# Fitting a minibinder to a fungal lipid transfer protein

A phenylalanine sits on a strand amid the leucines, valines and isoleucines of this binding site. The target is the phosphatidylglycerol/phosphatidylinositol transfer protein of Agaricomycetes, and the binder is a helical protein of 86 residues. Every structure here is predicted, and every verdict on binding is computed from those structures, not measured.

Target sequence: MKLLSFLACFTASALAQRIAIGAPARFSTVARGSNITVEVDKPNALTGSKDIAIVIGLVSCNGHEKNECASFDVTQVVGQILYSGPYKPQYETQQPGVPFKPPYQNFTVQVPATFQKGQASLSVSHFSLVGAGPYPFLDVQNTTLIVQSA

Starting binder: ELTEEDLVEFMKPIYKDISKNGDEKVKKAFLSKLKIILAIIKEIKKQENPPEILKFIKELAIKIYKKFKGSSSSSSSSLFSKLFSQ

Computed backbone of the complex, before any changes:
Amino acid sequence: MKLLSFLACFTASALAQRIAIGAPARFSTVARGSNITVEVDKPNALTGSKDIAIVIGLVSCNGHEKNECASFDVTQVVGQILYSGPYKPQYETQQPGVPFKPPYQNFTVQVPATFQKGQASLSVSHFSLVGAGPYPFLDVQNTTLIVQSA
Amino acid sequence: ELTEEDLVEFMKPIYKDISKNGDEKVKKAFLSKLKIILAIIKEIKKQENPPEILKFIKELAIKIYKKFKGSSSSSSSSLFSKLFSQ
Repeated sequence: MKLLSFLACFTASALAQRIAIGAPARFSTVARGSNITVEVDKPNALTGSKDIAIVIGLVSCNGHEKNECASFDVTQVVGQILYSGPYKPQYETQQPGVPFKPPYQNFTVQVPATFQKGQASLSVSHFSLVGAGPYPFLDVQNTTLIVQSA
Repeated sequence: ELTEEDLVEFMKPIYKDISKNGDEKVKKAFLSKLKIILAIIKEIKKQENPPEILKFIKELAIKIYKKFKGSSSSSSSSLFSKLFSQ
């Protein structure tokens, strides 16, 4: 029997509703007080869901082993909220020779001028209503940044 | 019917219970999710979304609290009555 394959199908369906952080790249260096672009992609923009809101947060990984995000379950902590508002992903205008890109939205957020230097987890929380129910779904994705002085 | 203010009042005892009774890692994780939910409630009000969307956020908040308490799937709809009956 393919019980393991069946479980993978369920998790794949849940992941099909998930967003992805397209920018900044993992371990990018950002300056305190600077504006940064956060690209939030919807790689499986299938019908049957409604995008309600996005919350973008930043939390320092200082105080954990080696002051690293890898030693801390930062996916569970939003920290300081840099953006909360609508999510209205759009497709790029298709151009000849350019590969198809899933719909996305860019957000400009400011790294707080007083934010601790070092590793920080940038999180994006996406609230959507999924399916015919509909069912409320909160999807949280994160990436690690290096916060430095200006 | 259901307003932003009603949801905030509904969430207060959940926030209090988690703040007092969770182990540090679990507490941080669940308080973070409640903080996210509060931010979303404010956005829904700004977007002039139908009041019924607020009920789905209430459902999410209940699911988060049930995970915190370790409630079984056999838990009744009165999960939060303990908080209000005290």

That phenylalanine is the target's F127, contacted at the start by binder I40 on helix 2 and by I57 and L60 on helix 3. Each variant is built on the best design so far, called the reference, and compared with it.

## F56K

Q: Binder F56, on helix 3, rests against target L129 and P134. Does predicted binding survive F56K intact?

A: Yes, and it improves. Lysine keeps both contacts, adds target P136 and hydrogen-bonds to the P134 backbone. Its carbon chain probably replaces the ring's packing while offering a polar tip that phenylalanine lacks. This variant becomes the reference.

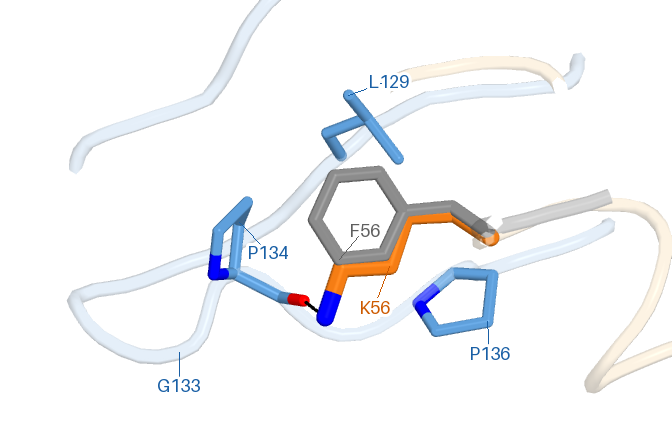
F56K beside target L129, G133, P134 and P136, with the old side chain gray, the new one orange and target residues blue. The close-ups each come from a single predicted structure, whose polar contacts are dashed; only those that persist from model to model count as bonds in the text.

## K33Y, Q47Y and E59V

Q: Binder K33 (helix 2) grazes target T75, Q76 and V140, loop residue Q47 hydrogen-bonds to the target's I52 backbone, and E59 (helix 3) brushes target P136. Do K33Y, Q47Y and E59V make a stronger predicted partner?

A: No, a far weaker one. Y33 meets target L138, Y47 lies against target K50 and I52 without the hydrogen bond, and V59 still only brushes P136. Binder S32 gains packing on target V78, while binder I53 loses target I52. The missing bond may matter, but no edit is isolated.

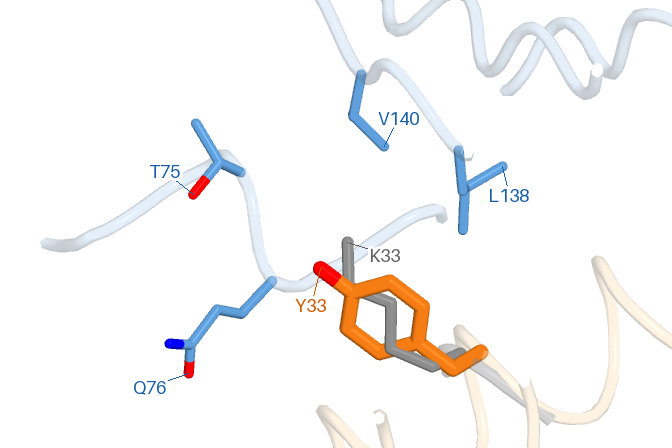
K33Y with target T75, Q76, L138 and V140.

## K28E

Q: Binder K28, on helix 2, hardly reaches target Q76. Does the K28E variant lose predicted affinity?

A: No, affinity is about preserved. Glutamate meets target V77 and the binder shifts. Among other changes, binder I44 gains target F127 and binder K56 loses target L129. Gains and losses seem to cancel, and the reference stays.

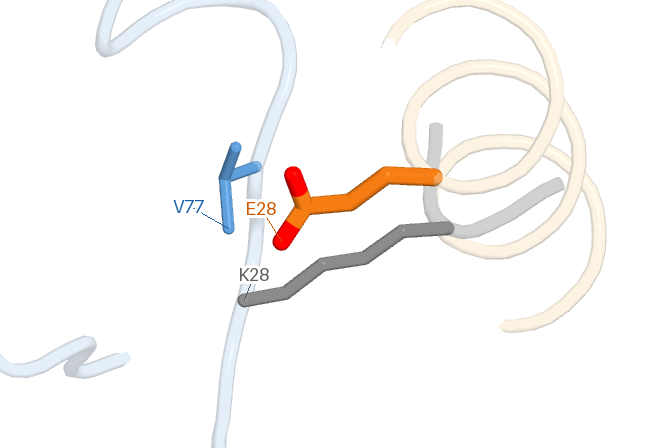
K28E with target V77.

## E43R, E59K and L60V

Q: Binder E43 (helix 2) lies against target A53, G85 and P86. On helix 3, E59 skims target P136, and L60 covers target F127, P136 and L138. What is the verdict on E43R, E59K and L60V?

A: Strongly detrimental in the prediction. No reliable binding arrangement emerges, so the new contacts are unknown. Shortening a central leucine could leave a gap, and two charge reversals could add to the harm.

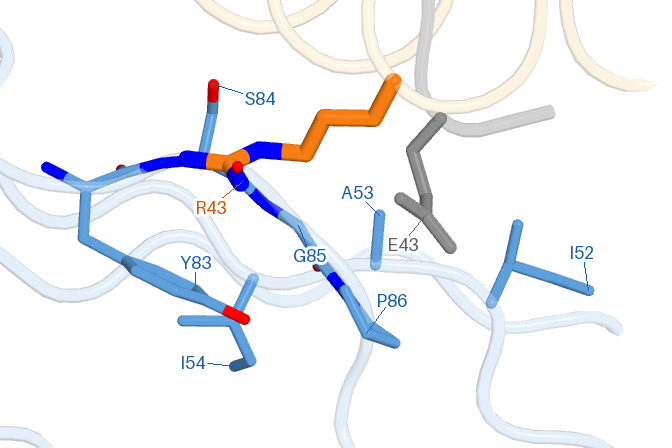
E43R, with the variant laid onto the earlier design's pose, near target I52, A53, I54, Y83, S84, G85 and P86.

## I40V and I44H

Q: On helix 2, binder I40 touches target A53, V55 and F127, and I44 touches target I52. Does modelled binding come through I40V and I44H intact?

A: No, it weakens. Valine, one carbon shorter, keeps A53 and F127 but loses V55, and the more polar histidine finds no lasting contact. Thinner hydrophobic packing is the likely cause, from either edit or both.

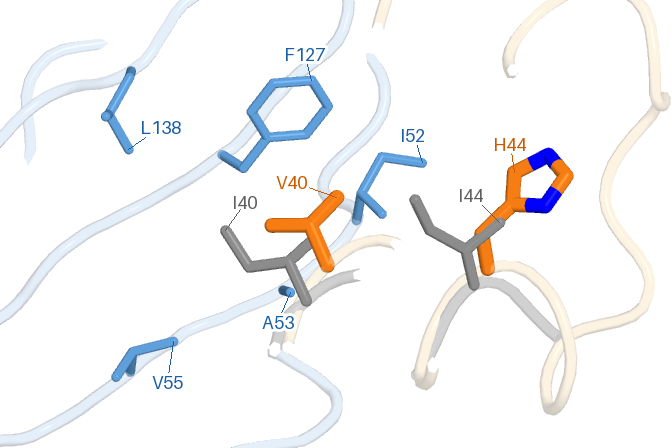
I40V and I44H with target I52, A53, V55, F127 and L138.

## I14M and I57L

Q: Binder I14 (helix 1) has no lasting target contact, while I57 (helix 3) leans on target F127. Do I14M and I57L give the target a stronger predicted partner?

A: Yes, a stronger one. M14 remains off the interface and L57 still meets F127, so the contacts do not explain the gain. Leucine generally suits helices better than isoleucine, though methionine could also help the fold. Both edits enter the reference.

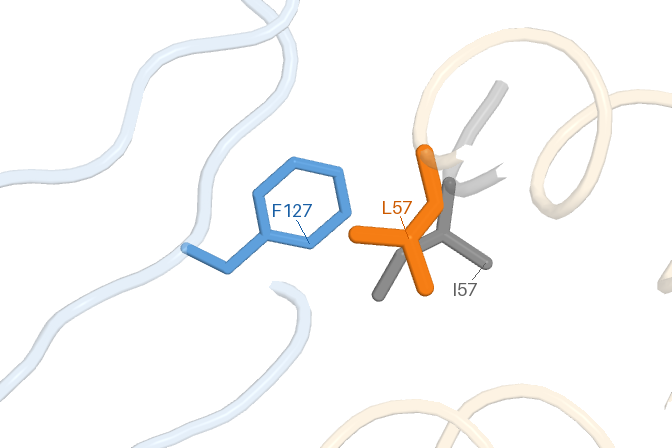
I57L with target F127.

## P50K

Q: Binder P50, early in helix 3, makes no steady contact with the target. Is P50K expected to cost affinity?

A: No, predicted affinity holds. Lysine is also out of contact, which probably explains the tie. The reference keeps proline.

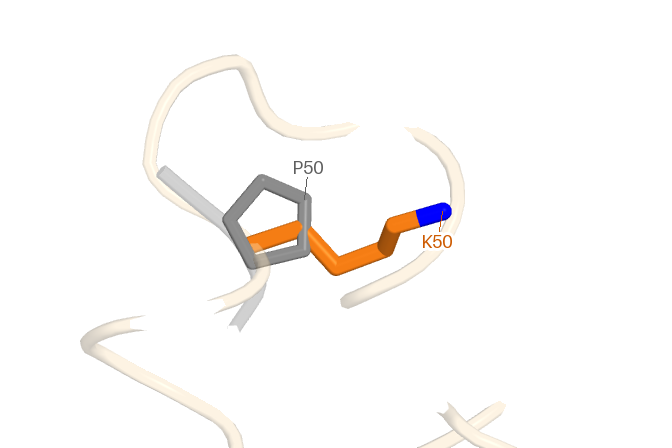
P50K, with no target residue close enough to draw.

## K35R and K63Y

Q: Binder K35 (helix 2) hydrogen-bonds to the target's G79 backbone and touches target I81, while K63 (helix 3) has no regular partner. What is the verdict on K35R and K63Y?

A: Neutral, as computed. Arginine keeps the bond but loses I81, tyrosine finds no partner, and binder I53 slips off target I52. These packing losses appear to cost little. Neither edit is kept.

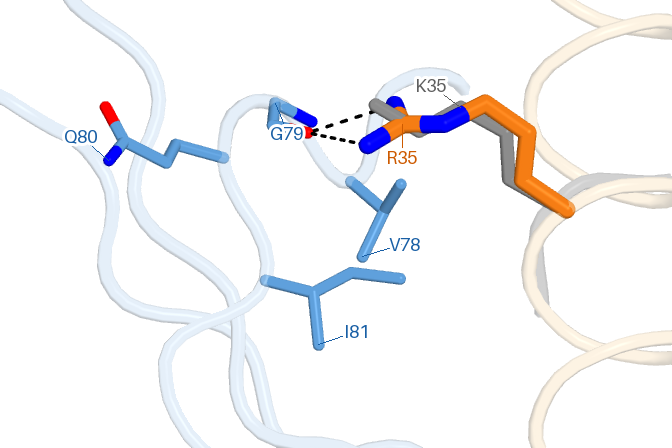
K35R with target V78, G79, Q80 and I81.

## E43R and K56R

Q: Binder E43 contacts target A53, G85 and P86. Binder K56 lies along target L129, P134 and P136, bonding to the P134 backbone. Does predicted binding survive E43R and K56R?

A: Not intact: it weakens. R43 touches target S84 and G85, giving up A53 and P86. R56 loses P136 and bonds to the target's G133 backbone instead. Binder K33 also trades a bond to the target's T75 backbone for one to Q76. The bulkier arginines may fit these proline-containing loops less well, though neither is tested alone.

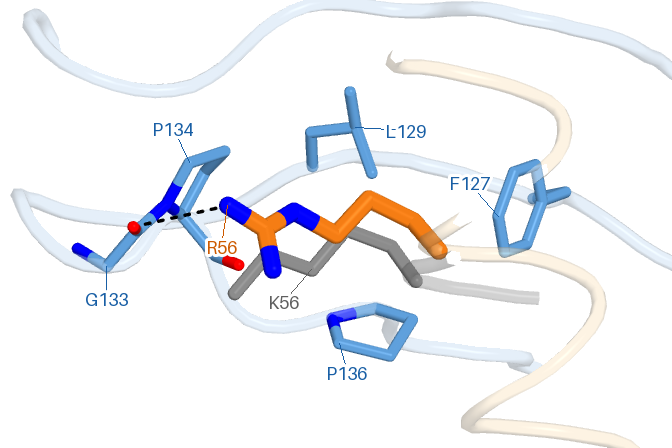
K56R with target F127, L129, G133, P134 and P136.

## K35R

Q: Binder K35 still holds the target's G79 backbone and touches I81. Does K35R alone make a stronger predicted partner?

A: No, an equivalent one. Again the bond persists and the I81 contact goes, suggesting that either long, basic side chain can serve this backbone. The reference is unchanged.

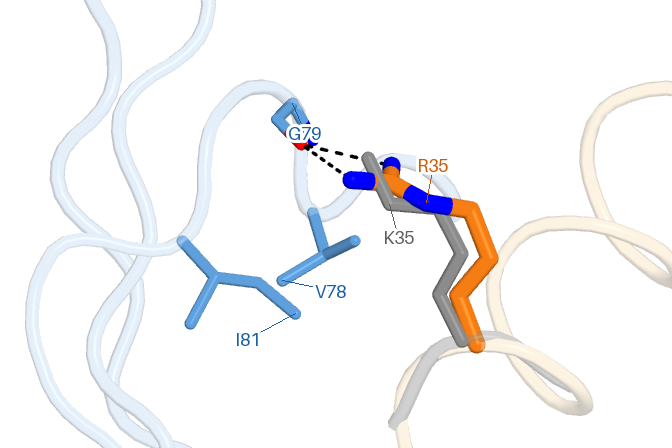
K35R with target V78, G79 and I81.

## E1S, K35R and I53L

Q: Binder E1, at the chain's start, has no steady target contact. K35 engages target G79 and I81, and I53 (helix 3) touches target I52 and L129. Does a variant with E1S, K35R and I53L lose predicted affinity?

A: No, it gains affinity. S1 stays out of contact, R35 keeps only the G79 bond, and L53 keeps only I52, so the contacts offer no explanation. Since K35R alone is neutral, the gain likely involves E1S, I53L or the combination. All three enter the reference.

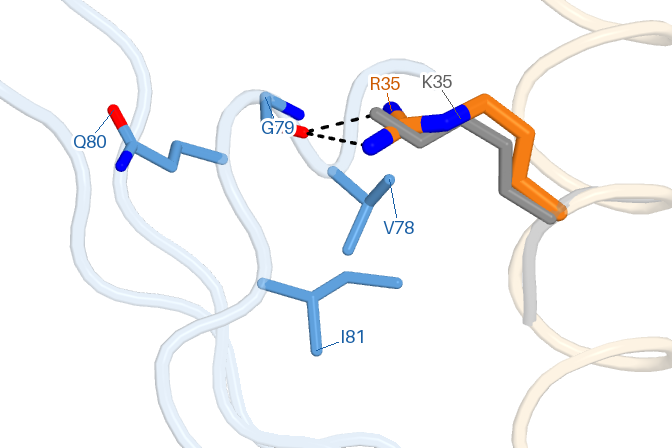
K35R with target V78, G79, Q80 and I81.

## F80E

Q: Binder F80, on helix 4, has no lasting hold on the target. What is the verdict on F80E?

A: Neutral in the model. Glutamate makes no contact either, although binder I44 picks up target I52. Even a swap from aromatic to charged seems unimportant here, and it is not kept.

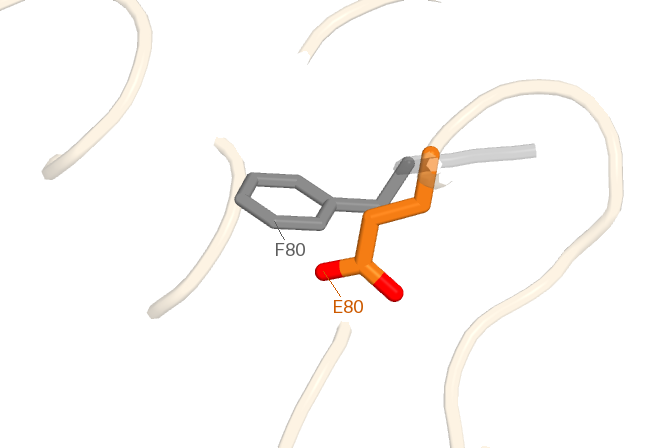
F80E, with no target residue close enough to draw.

## L31F, L79V and S81E

Q: Binder L31 (helix 2), L79 and S81 (both helix 4) lack steady target contacts. Does predicted binding survive L31F, L79V and S81E intact?

A: Yes, intact. The new side chains stay off the interface. Binder I44 gains target I52 while binder A39 loses target V55, perhaps an even trade. The reference stands.

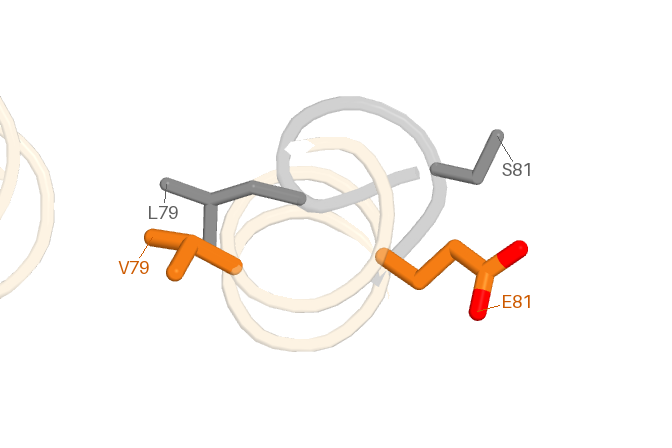
L79V and S81E, with no target residue close enough to draw.

## G22K and S76T

Q: Neither binder G22, in a loop, nor binder S76, on helix 4, reliably meets the target. Do G22K and S76T yield a stronger modelled partner?

A: No, a comparable one. Neither replacement engages the target, and binder A39 loses target V55 at little apparent cost. The edits are dropped.

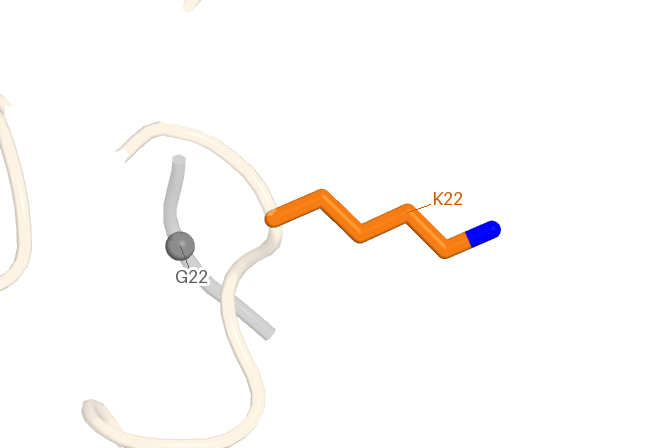
G22K, with the old binder laid onto the new pose and no target residue close enough to draw.

## A39D, Q47W and F68Y

Q: Binder A39 (helix 2) sits against target V55, Q47 bonds to the target's I52 backbone, and F68 (helix 3) grazes target Q76. Do A39D, Q47W and F68Y cost predicted affinity?

A: Yes, a great deal. D39 meets target S84 instead of V55, W47 touches I52 without the hydrogen bond, and Y68 gains a bond to Q76. A charge beside a hydrophobic patch may be costly, as may replacing glutamine with a ring, but their shares cannot be separated.

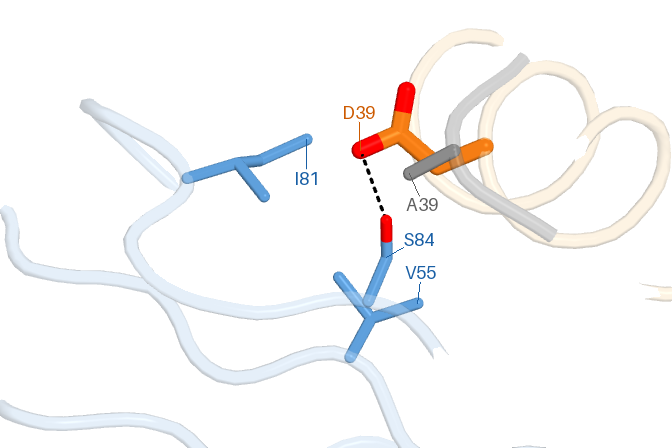
A39D with target V55, I81 and S84.

## D23N

Q: Binder D23 lies in a loop without steady target contact. What is the verdict on D23N?

A: Neutral, by prediction. Asparagine is likewise unengaged, so the charge here seems dispensable. The reference keeps aspartate.

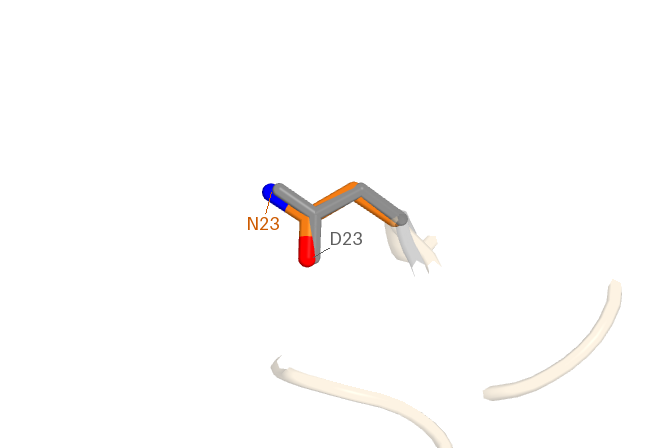
D23N, with no target residue close enough to draw.

## P13L, S72A and S78K

Q: Binder P13, S72 and S78, on helices 1, 3 and 4, have no regular target partners. Does computed binding withstand P13L, S72A and S78K?

A: Yes, it stays about the same, probably because the replacements also remain outside the interface. None is carried forward.

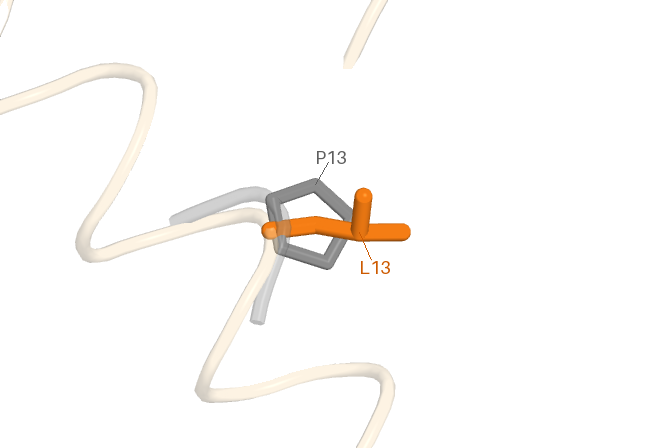
P13L, with no target residue close enough to draw.

## The resulting design

The best design carries E1S, I14M, K35R, I53L, F56K and I57L. Its interface is confidently modelled, and its predicted binding is far better than that of the start.

Final binder: SLTEEDLVEFMKPMYKDISKNGDEKVKKAFLSKLRIILAIIKEIKKQENPPELLKKLKELAIKIYKKFKGSSSSSSSSLFSKLFSQ

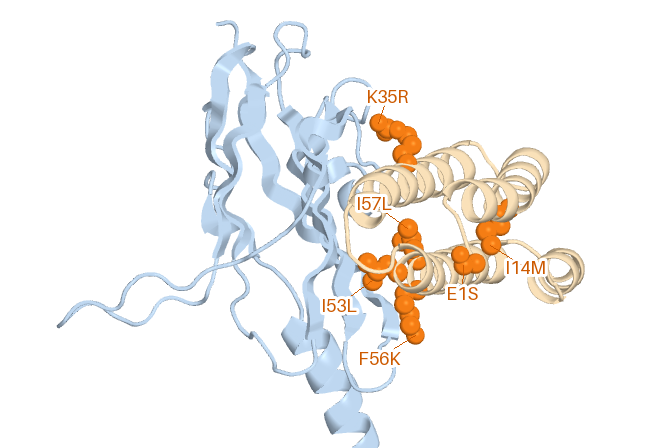
The whole final complex, with the target pale blue, the binder pale orange and side chains that differ from the start as orange spheres.

## What this target wants

The predictions favor a hydrophobic center supplied by binder helices 2 and 3. Binder I40, L57 and L60 gather on target F127, with I36 and L60 covering target L138. Small, nonpolar A39 meets target V55, and L53 meets target I52.

Around that center, they favor polar groups that reach the target's backbone: binder S32 to V78, K33 to T75, lysine or arginine at 35 to G79, Q47 to I52 and K56 to P134. Lysine at binder position 56, which both packs and bonds, is the only improvement traced to a single edit. Glutamate at 43 keeps the contacts with target A53, G85 and P86.

The predictions argue against aromatic rings at binder position 47 and arginine at 43, each present in two weaker variants. They also suggest caution over shrinking I40 or L60, or putting a charge at 39. All these warnings come from combined edits. Changes confined to positions outside the interface, including those on helix 4, leave predicted binding about where it is.